Engineer: The target is glutaredoxin from Burkholderia: MSAAARFTLYGRGWCHLCDEMRDALAPVAAECSASVDYVDIDADPALVARYDEDVPVLLLDGVEVCRHRFDEARVRGALARRGA

The starting antibody Fv, numbered sequentially along each chain, is: VH: QVQLVESGGGVVRPGRSLRLSCAASGFTLSDYYMNWVRQAPGKGLEWVAYIYPRSSNGYYRDSVKGRFTISRDDSKNTLYLQMNSLRTEDTAVYYCARGGSYRIGGRRYLYGDDVWGLGTTVTVSS VL: DIVMTQSPLSLSVTPGEPASISCRSSQSLLGHIGINYLDWYLQKPGHSPQLLIYLVSNRASGVPDRFSGSGSGTEYTLKISRVEAEDVGVYYCMQDLLKPYTFGQGTKLEIK

Predicted structure:
């Protein structure tokens, strides 16, 4: 058993898809006691330059899993591979 | 009460500049998604520019990118649209609009534009 | 960009009769949590637009209950159960799922 899974969700204010991904991820993260770091890209010009209007972008342990819409199958698959 | 008031419209020749202002009252402008929407005479609505809460970066429709700049001054609670290199196709009524929100449970969700100004008219003609 | 298409573009209604306006989106407006991100605006003659219905079926403050909205996915409808003289104007649907948010062409409602 290693450290708990760590999600990073890049998003911004007034972004429906960002809010929906955050809400969709919450129960999945809770099942495995994963942490979720929500990062508002507008606080950092480098993140705006990188992601701009492509948010939300979801990473697990620094590796992108999905963007724009929550993909539960990809998220659960990534979690399963992590535990193996 | 919540209110938006635009000003700065006028009649100008092509190639000239105008700066539109939108004074907000009853709410803190920087907490909201704010945008400019225009309506050419006899035509429908089209968005022009928007700015995210607490951000300084503006976003623009392609036809105005590089010519228009959206900004806000938090100390004056005012949104601006700087319009340079104006063209006849920029002729329209320009509205300032505030993005709305609602709650489901303890979570806020965003919707439409719940507050609109009265508009300010920009006419670009030679 | 998501294209919003309204029909009809114009309609004339006898006062007291119902009216119906359709709005179609080029892609689904359904979010992951079951919300469809479609709003309706009314622009009365000589006035700025005003929010009429948000998120398909929720009436904005002060909007009479003769206005109702329905739909999901790519198909949405605004209904007025009994048209009154103050209902004249141009009705716009707008999607607010993906930026840039986009409007339909508008539907002009007139009284016969």

Analyst: All structures and outcomes here are computed predictions, with no experimental confirmation.

Engineer: VH and VL substitutions each go onto the incumbent, the best design so far. VL Tyr37 rests against target His16 and Glu20, hydrogen-bonding to the latter. Does Tyr37→Asn make the binder stick better?

Analyst: No, predicted binding worsens. The variant has no reliable pose; small, polar asparagine probably cannot replace the ring's packing.

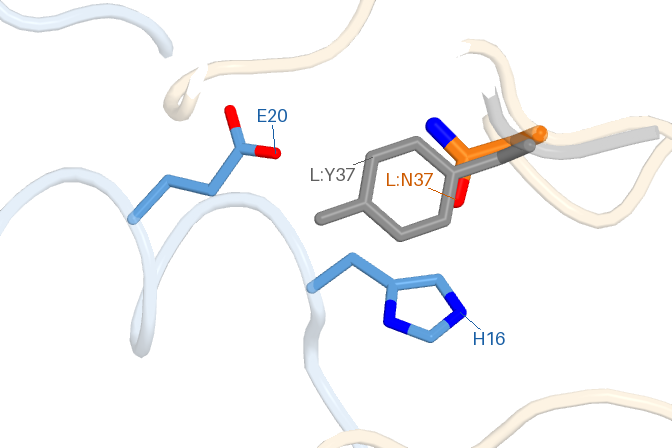
VL Tyr37→Asn laid onto the earlier pose, with the old side chain gray, the new one orange, and target His16 and Glu20 blue. In every panel, a dashed line is a polar contact in that particular model; the text goes by what most predictions agree on, which may be fewer bonds.

Engineer: VH Tyr33 lies against target Trp14. Is binding impaired by Tyr33→Asn?

Analyst: Yes, it is predicted to be impaired, and the placement becomes uncertain. The broad tryptophan ring likely needs a larger partner.

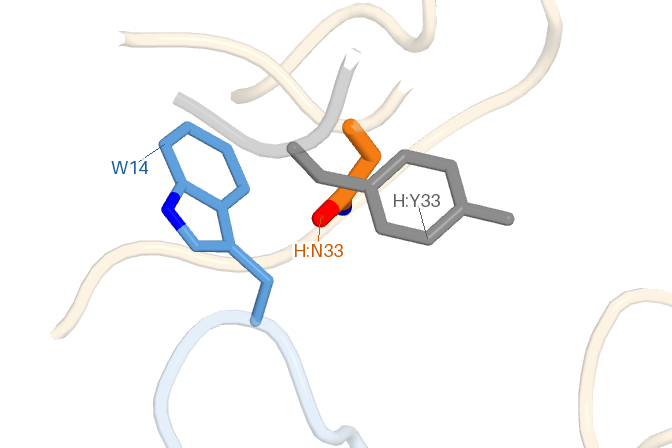
VH Tyr33→Asn with target Trp14.

Engineer: Back at target His16 and Glu20, would VL Tyr37→Leu be expected to raise or lower binding?

Analyst: Neither, so tyrosine stays. Leucine keeps only the His16 contact. The pose shifts: among other changes, VH Lys65 gains a salt bridge to target Asp52, while VH Tyr52 loses its hydrogen bond to target Glu53. Hydrophobic bulk and rearranged contacts may offset the losses.

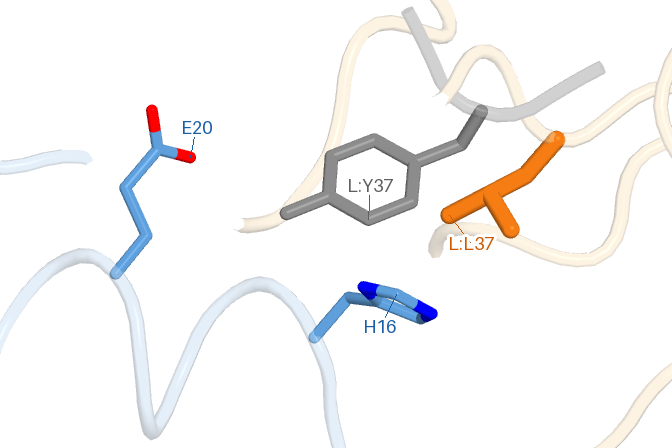
VL Tyr37→Leu with target His16 and Glu20.

Engineer: VH Tyr52 touches target Arg12 and hydrogen-bonds to target Glu53. Does Tyr52→Phe improve binding?

Analyst: No, modelled binding is worse, with no dependable pose. That suggests the hydroxyl matters, although the previous variant tolerates losing that particular bond.

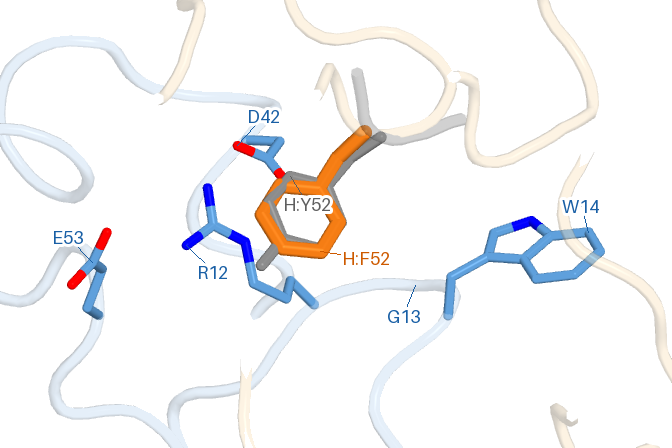
VH Tyr52→Phe with target Arg12, Gly13, Trp14, Asp42 and Glu53.

Engineer: VH Gly99 grazes target Trp14. Does Gly99→Asp impair binding?

Analyst: Yes, in the prediction, and no clear pose emerges. Added bulk and charge may fit poorly beside the ring.

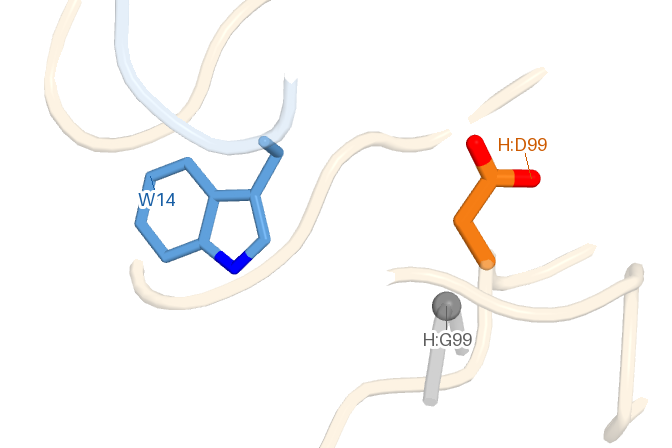
VH Gly99→Asp with target Trp14.

Engineer: VH Asp113 has no consistent target contact. Would Asp113→Met raise or lower binding?

Analyst: It is expected to raise it, making this the incumbent. Methionine only brushes target Trp14, but the pose shifts. VH Asn35 now meets Trp14, VH Tyr33 meets target Gly13, and VH Tyr50 leaves target Glu53 to hydrogen-bond to Gly13's backbone. VH Tyr52 leaves target Arg12. Replacing a charge with a nonpolar group may improve the fit around the tryptophan.

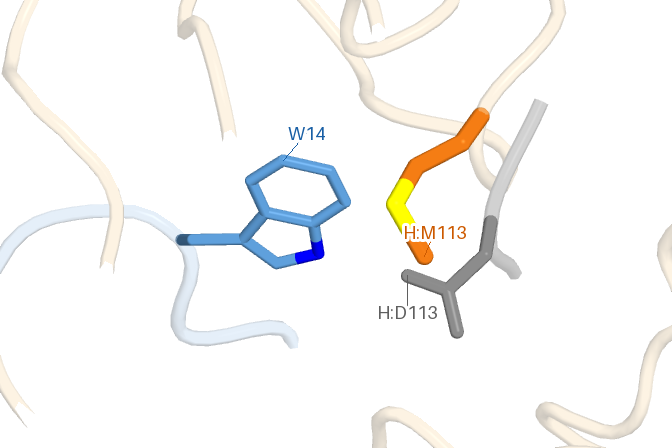
VH Asp113→Met with target Trp14.

Engineer: VH Tyr109 now touches and hydrogen-bonds to target Asp23. Does Tyr109→Arg make the binder stick better?

Analyst: No, predicted binding stays roughly where it is, and tyrosine remains. Arginine forms a salt bridge with Asp23, apparently an even trade.

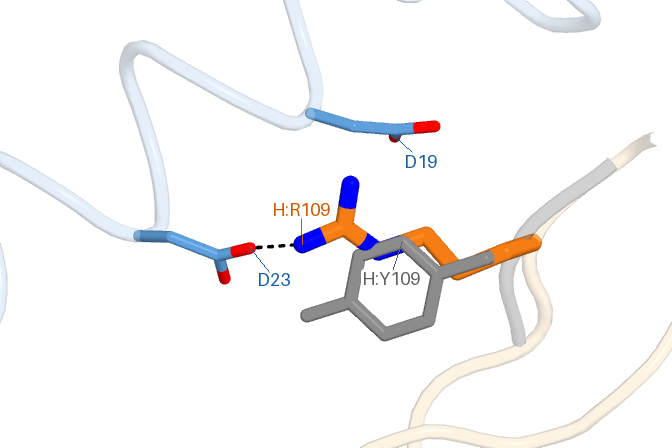
VH Tyr109→Arg with target Asp19 and Asp23.

Engineer: VL His32 contacts target Glu20 and Phe70, and its backbone hydrogen-bonds to Glu20. Is binding impaired by His32→Leu?

Analyst: Yes, severely, according to the prediction. Without a trustworthy pose the cause is unclear, though histidine's shape or polarity may help position this loop.

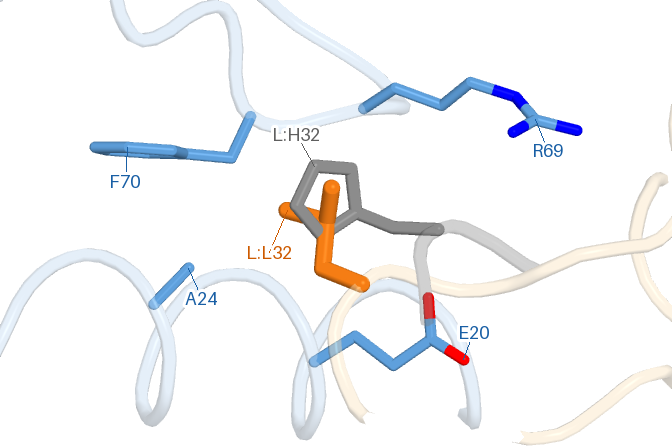
VL His32→Leu with target Glu20, Ala24, Arg69 and Phe70.

Engineer: VL Asp96 hydrogen-bonds to target Trp14 and His16, also resting against the latter. Would Asp96→Pro raise or lower binding?

Analyst: It is expected to lower it sharply, leaving no convincing pose. Proline's side chain cannot hydrogen-bond, and its ring may distort the loop.

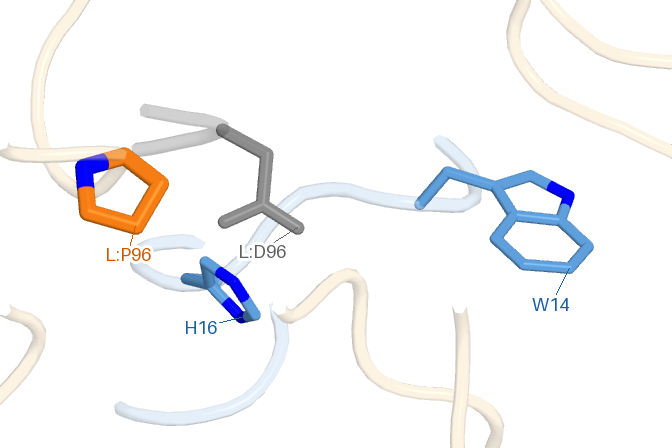
VL Asp96→Pro with target Trp14 and His16.

Engineer: VH Leu110 sits against target Trp14. Does Leu110→Ile strengthen binding?

Analyst: Yes, computed binding improves, and the substitution is kept. Isoleucine touches the same residue, while VL Lys99 loses contact with target Arg12. The contacts don't explain the gain; different branching may simply fit better.

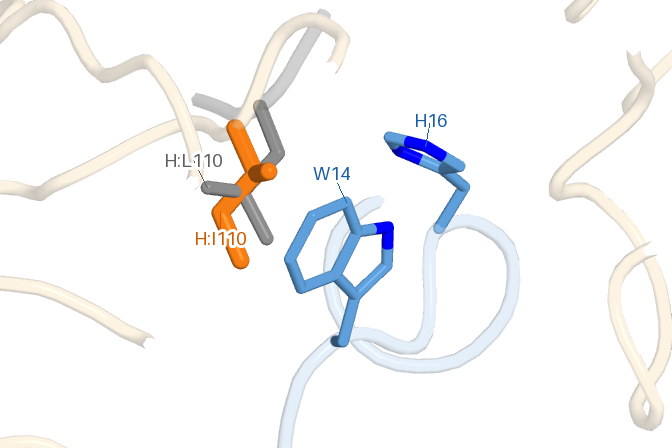
VH Leu110→Ile with target Trp14 and His16.

Engineer: VL Tyr37 still touches target His16 and Glu20, with its hydrogen bond intact. Is binding impaired by Tyr37→His?

Analyst: Yes, as modelled. Histidine keeps the His16 contact and the bond to Glu20 but stops packing against Glu20, while VL His32 picks up target Leu17. Taken with asparagine and leucine, this suggests hydrophobic bulk matters more here than the hydrogen bond.

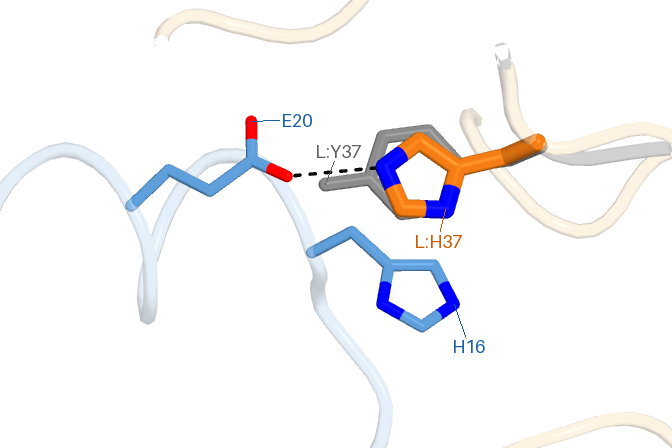
VL Tyr37→His with target His16 and Glu20.

Engineer: VH Tyr50 hydrogen-bonds to the backbone of target Gly13 and leans on target Trp14. Relative to the incumbent, would Tyr50→Ile raise or lower binding?

Analyst: Lower it greatly, the prediction says, with the pose unresolved. Isoleucine lacks both ring and hydroxyl, so it probably cannot serve both contacts.

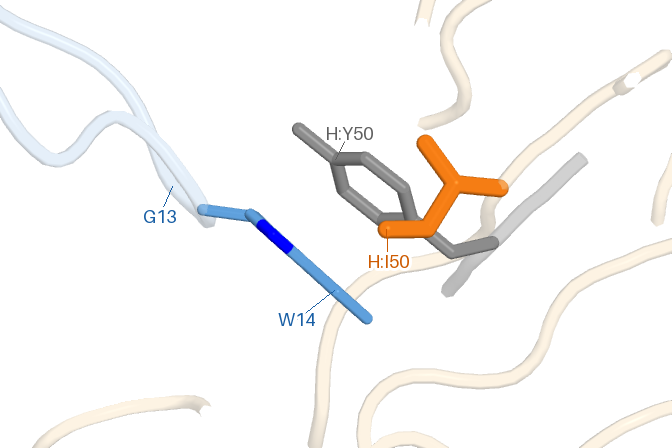
VH Tyr50→Ile with target Gly13 and Trp14.

Engineer: VH Gly112 just reaches target Trp14. Does Gly112→Glu make the binder stick better?

Analyst: No, predicted binding worsens. Glutamate finds no lasting target partner. VH Tyr111 gains contacts with target Trp14, His16 and Asp19, but VH Arg107 loses its contact with target Arg22 and its salt bridge to target Asp23. The loop may be rearranging unfavorably.

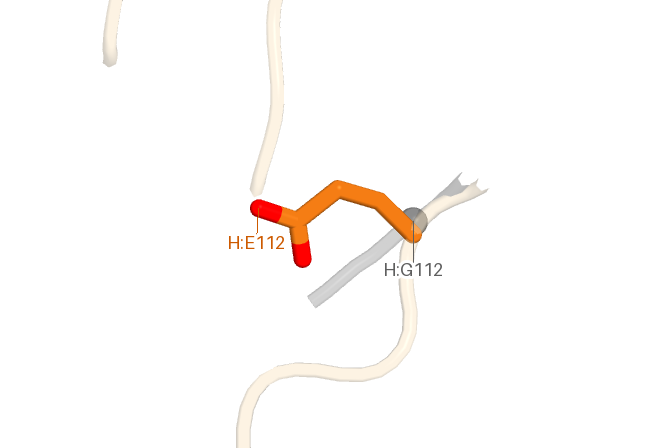
VH Gly112→Glu, with no target residue close enough to draw.

Engineer: VL Tyr101 touches target Trp14 and hydrogen-bonds to its backbone. Is binding impaired by Tyr101→Phe?

Analyst: Not at all; it is predicted to be enhanced, and this becomes the incumbent. Phenylalanine keeps the packing without the bond. Perhaps burying the hydroxyl costs more than its bond repays.

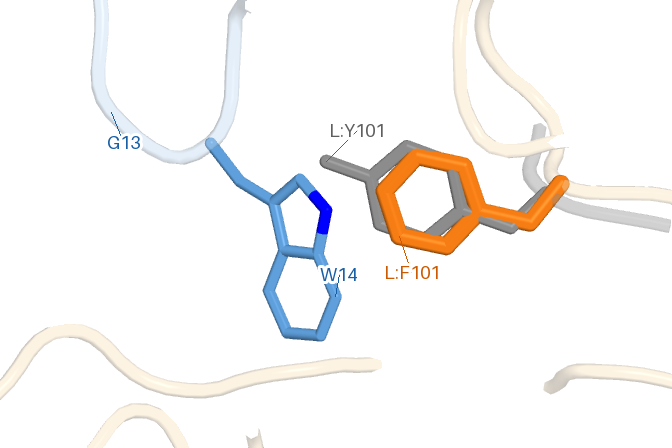
VL Tyr101→Phe with target Gly13 and Trp14.

Engineer: VL Lys99 hydrogen-bonds to the target backbone at Gly13 and Trp14. Would Lys99→His raise or lower binding?

Analyst: It is expected to lower it. Histidine keeps the Trp14 bond and touches target Arg12, but loses the Gly13 bond. VH Tyr33 and Tyr50 also lose their bonds to this backbone, suggesting that lysine's reach supports a wider network.

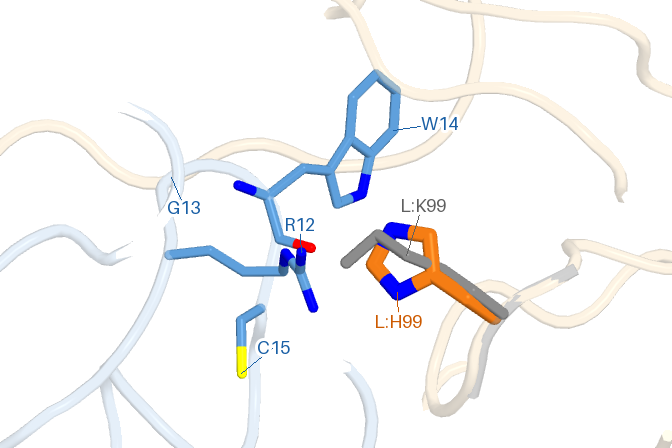
VL Lys99→His with target Arg12, Gly13, Trp14 and Cys15.

Engineer: Which design is best overall?

Analyst: The one carrying VH Asp113→Met, VH Leu110→Ile and VL Tyr101→Phe. Its predicted binding is far better than the starting design's, with moderate confidence in the interface.

Its sequence is: VH: QVQLVESGGGVVRPGRSLRLSCAASGFTLSDYYMNWVRQAPGKGLEWVAYIYPRSSNGYYRDSVKGRFTISRDDSKNTLYLQMNSLRTEDTAVYYCARGGSYRIGGRRYIYGMDVWGLGTTVTVSS VL: DIVMTQSPLSLSVTPGEPASISCRSSQSLLGHIGINYLDWYLQKPGHSPQLLIYLVSNRASGVPDRFSGSGSGTEYTLKISRVEAEDVGVYYCMQDLLKPFTFGQGTKLEIK

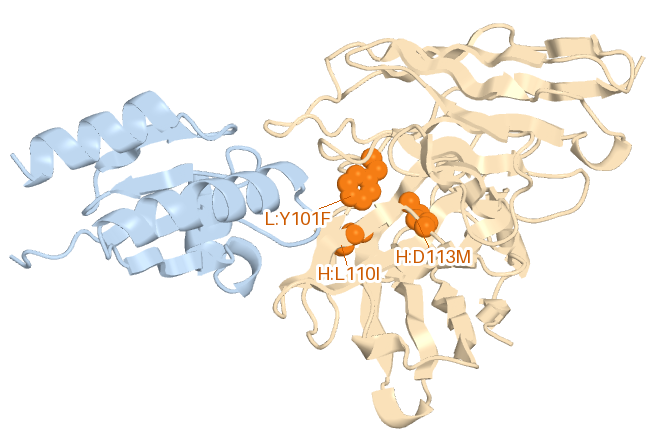
The final complex, with the target pale blue, the binder pale orange and the substituted side chains as orange spheres.

Engineer: What does this target want from a binder?

Analyst: The predictions favor a largely aromatic and hydrophobic surround for target Trp14, formed by VH Tyr33, Asn35, Tyr50 and Ile110 and VL Phe101, with VH Met113 nearby. They also favor hydrogen-bond donors for the target backbone at Gly13 and Trp14, supplied by VH Tyr33, Tyr50 and Tyr52 and VL Lys99.

Along the adjoining helix, they favor VL Asp96 bonding to target His16, hydrophobic bulk at VL position 37, and VL His32 beside target Glu20. VH Arg107 pairs with target Asp19 and Asp23, while another arginine at VH position 109 brings no clear gain.

They argue against acids replacing VH Gly99 or Gly112, smaller polar residues replacing VH Tyr33 or VL Tyr37, and nonpolar replacements for VH Tyr50, VH Tyr52, VL His32 or VL Asp96.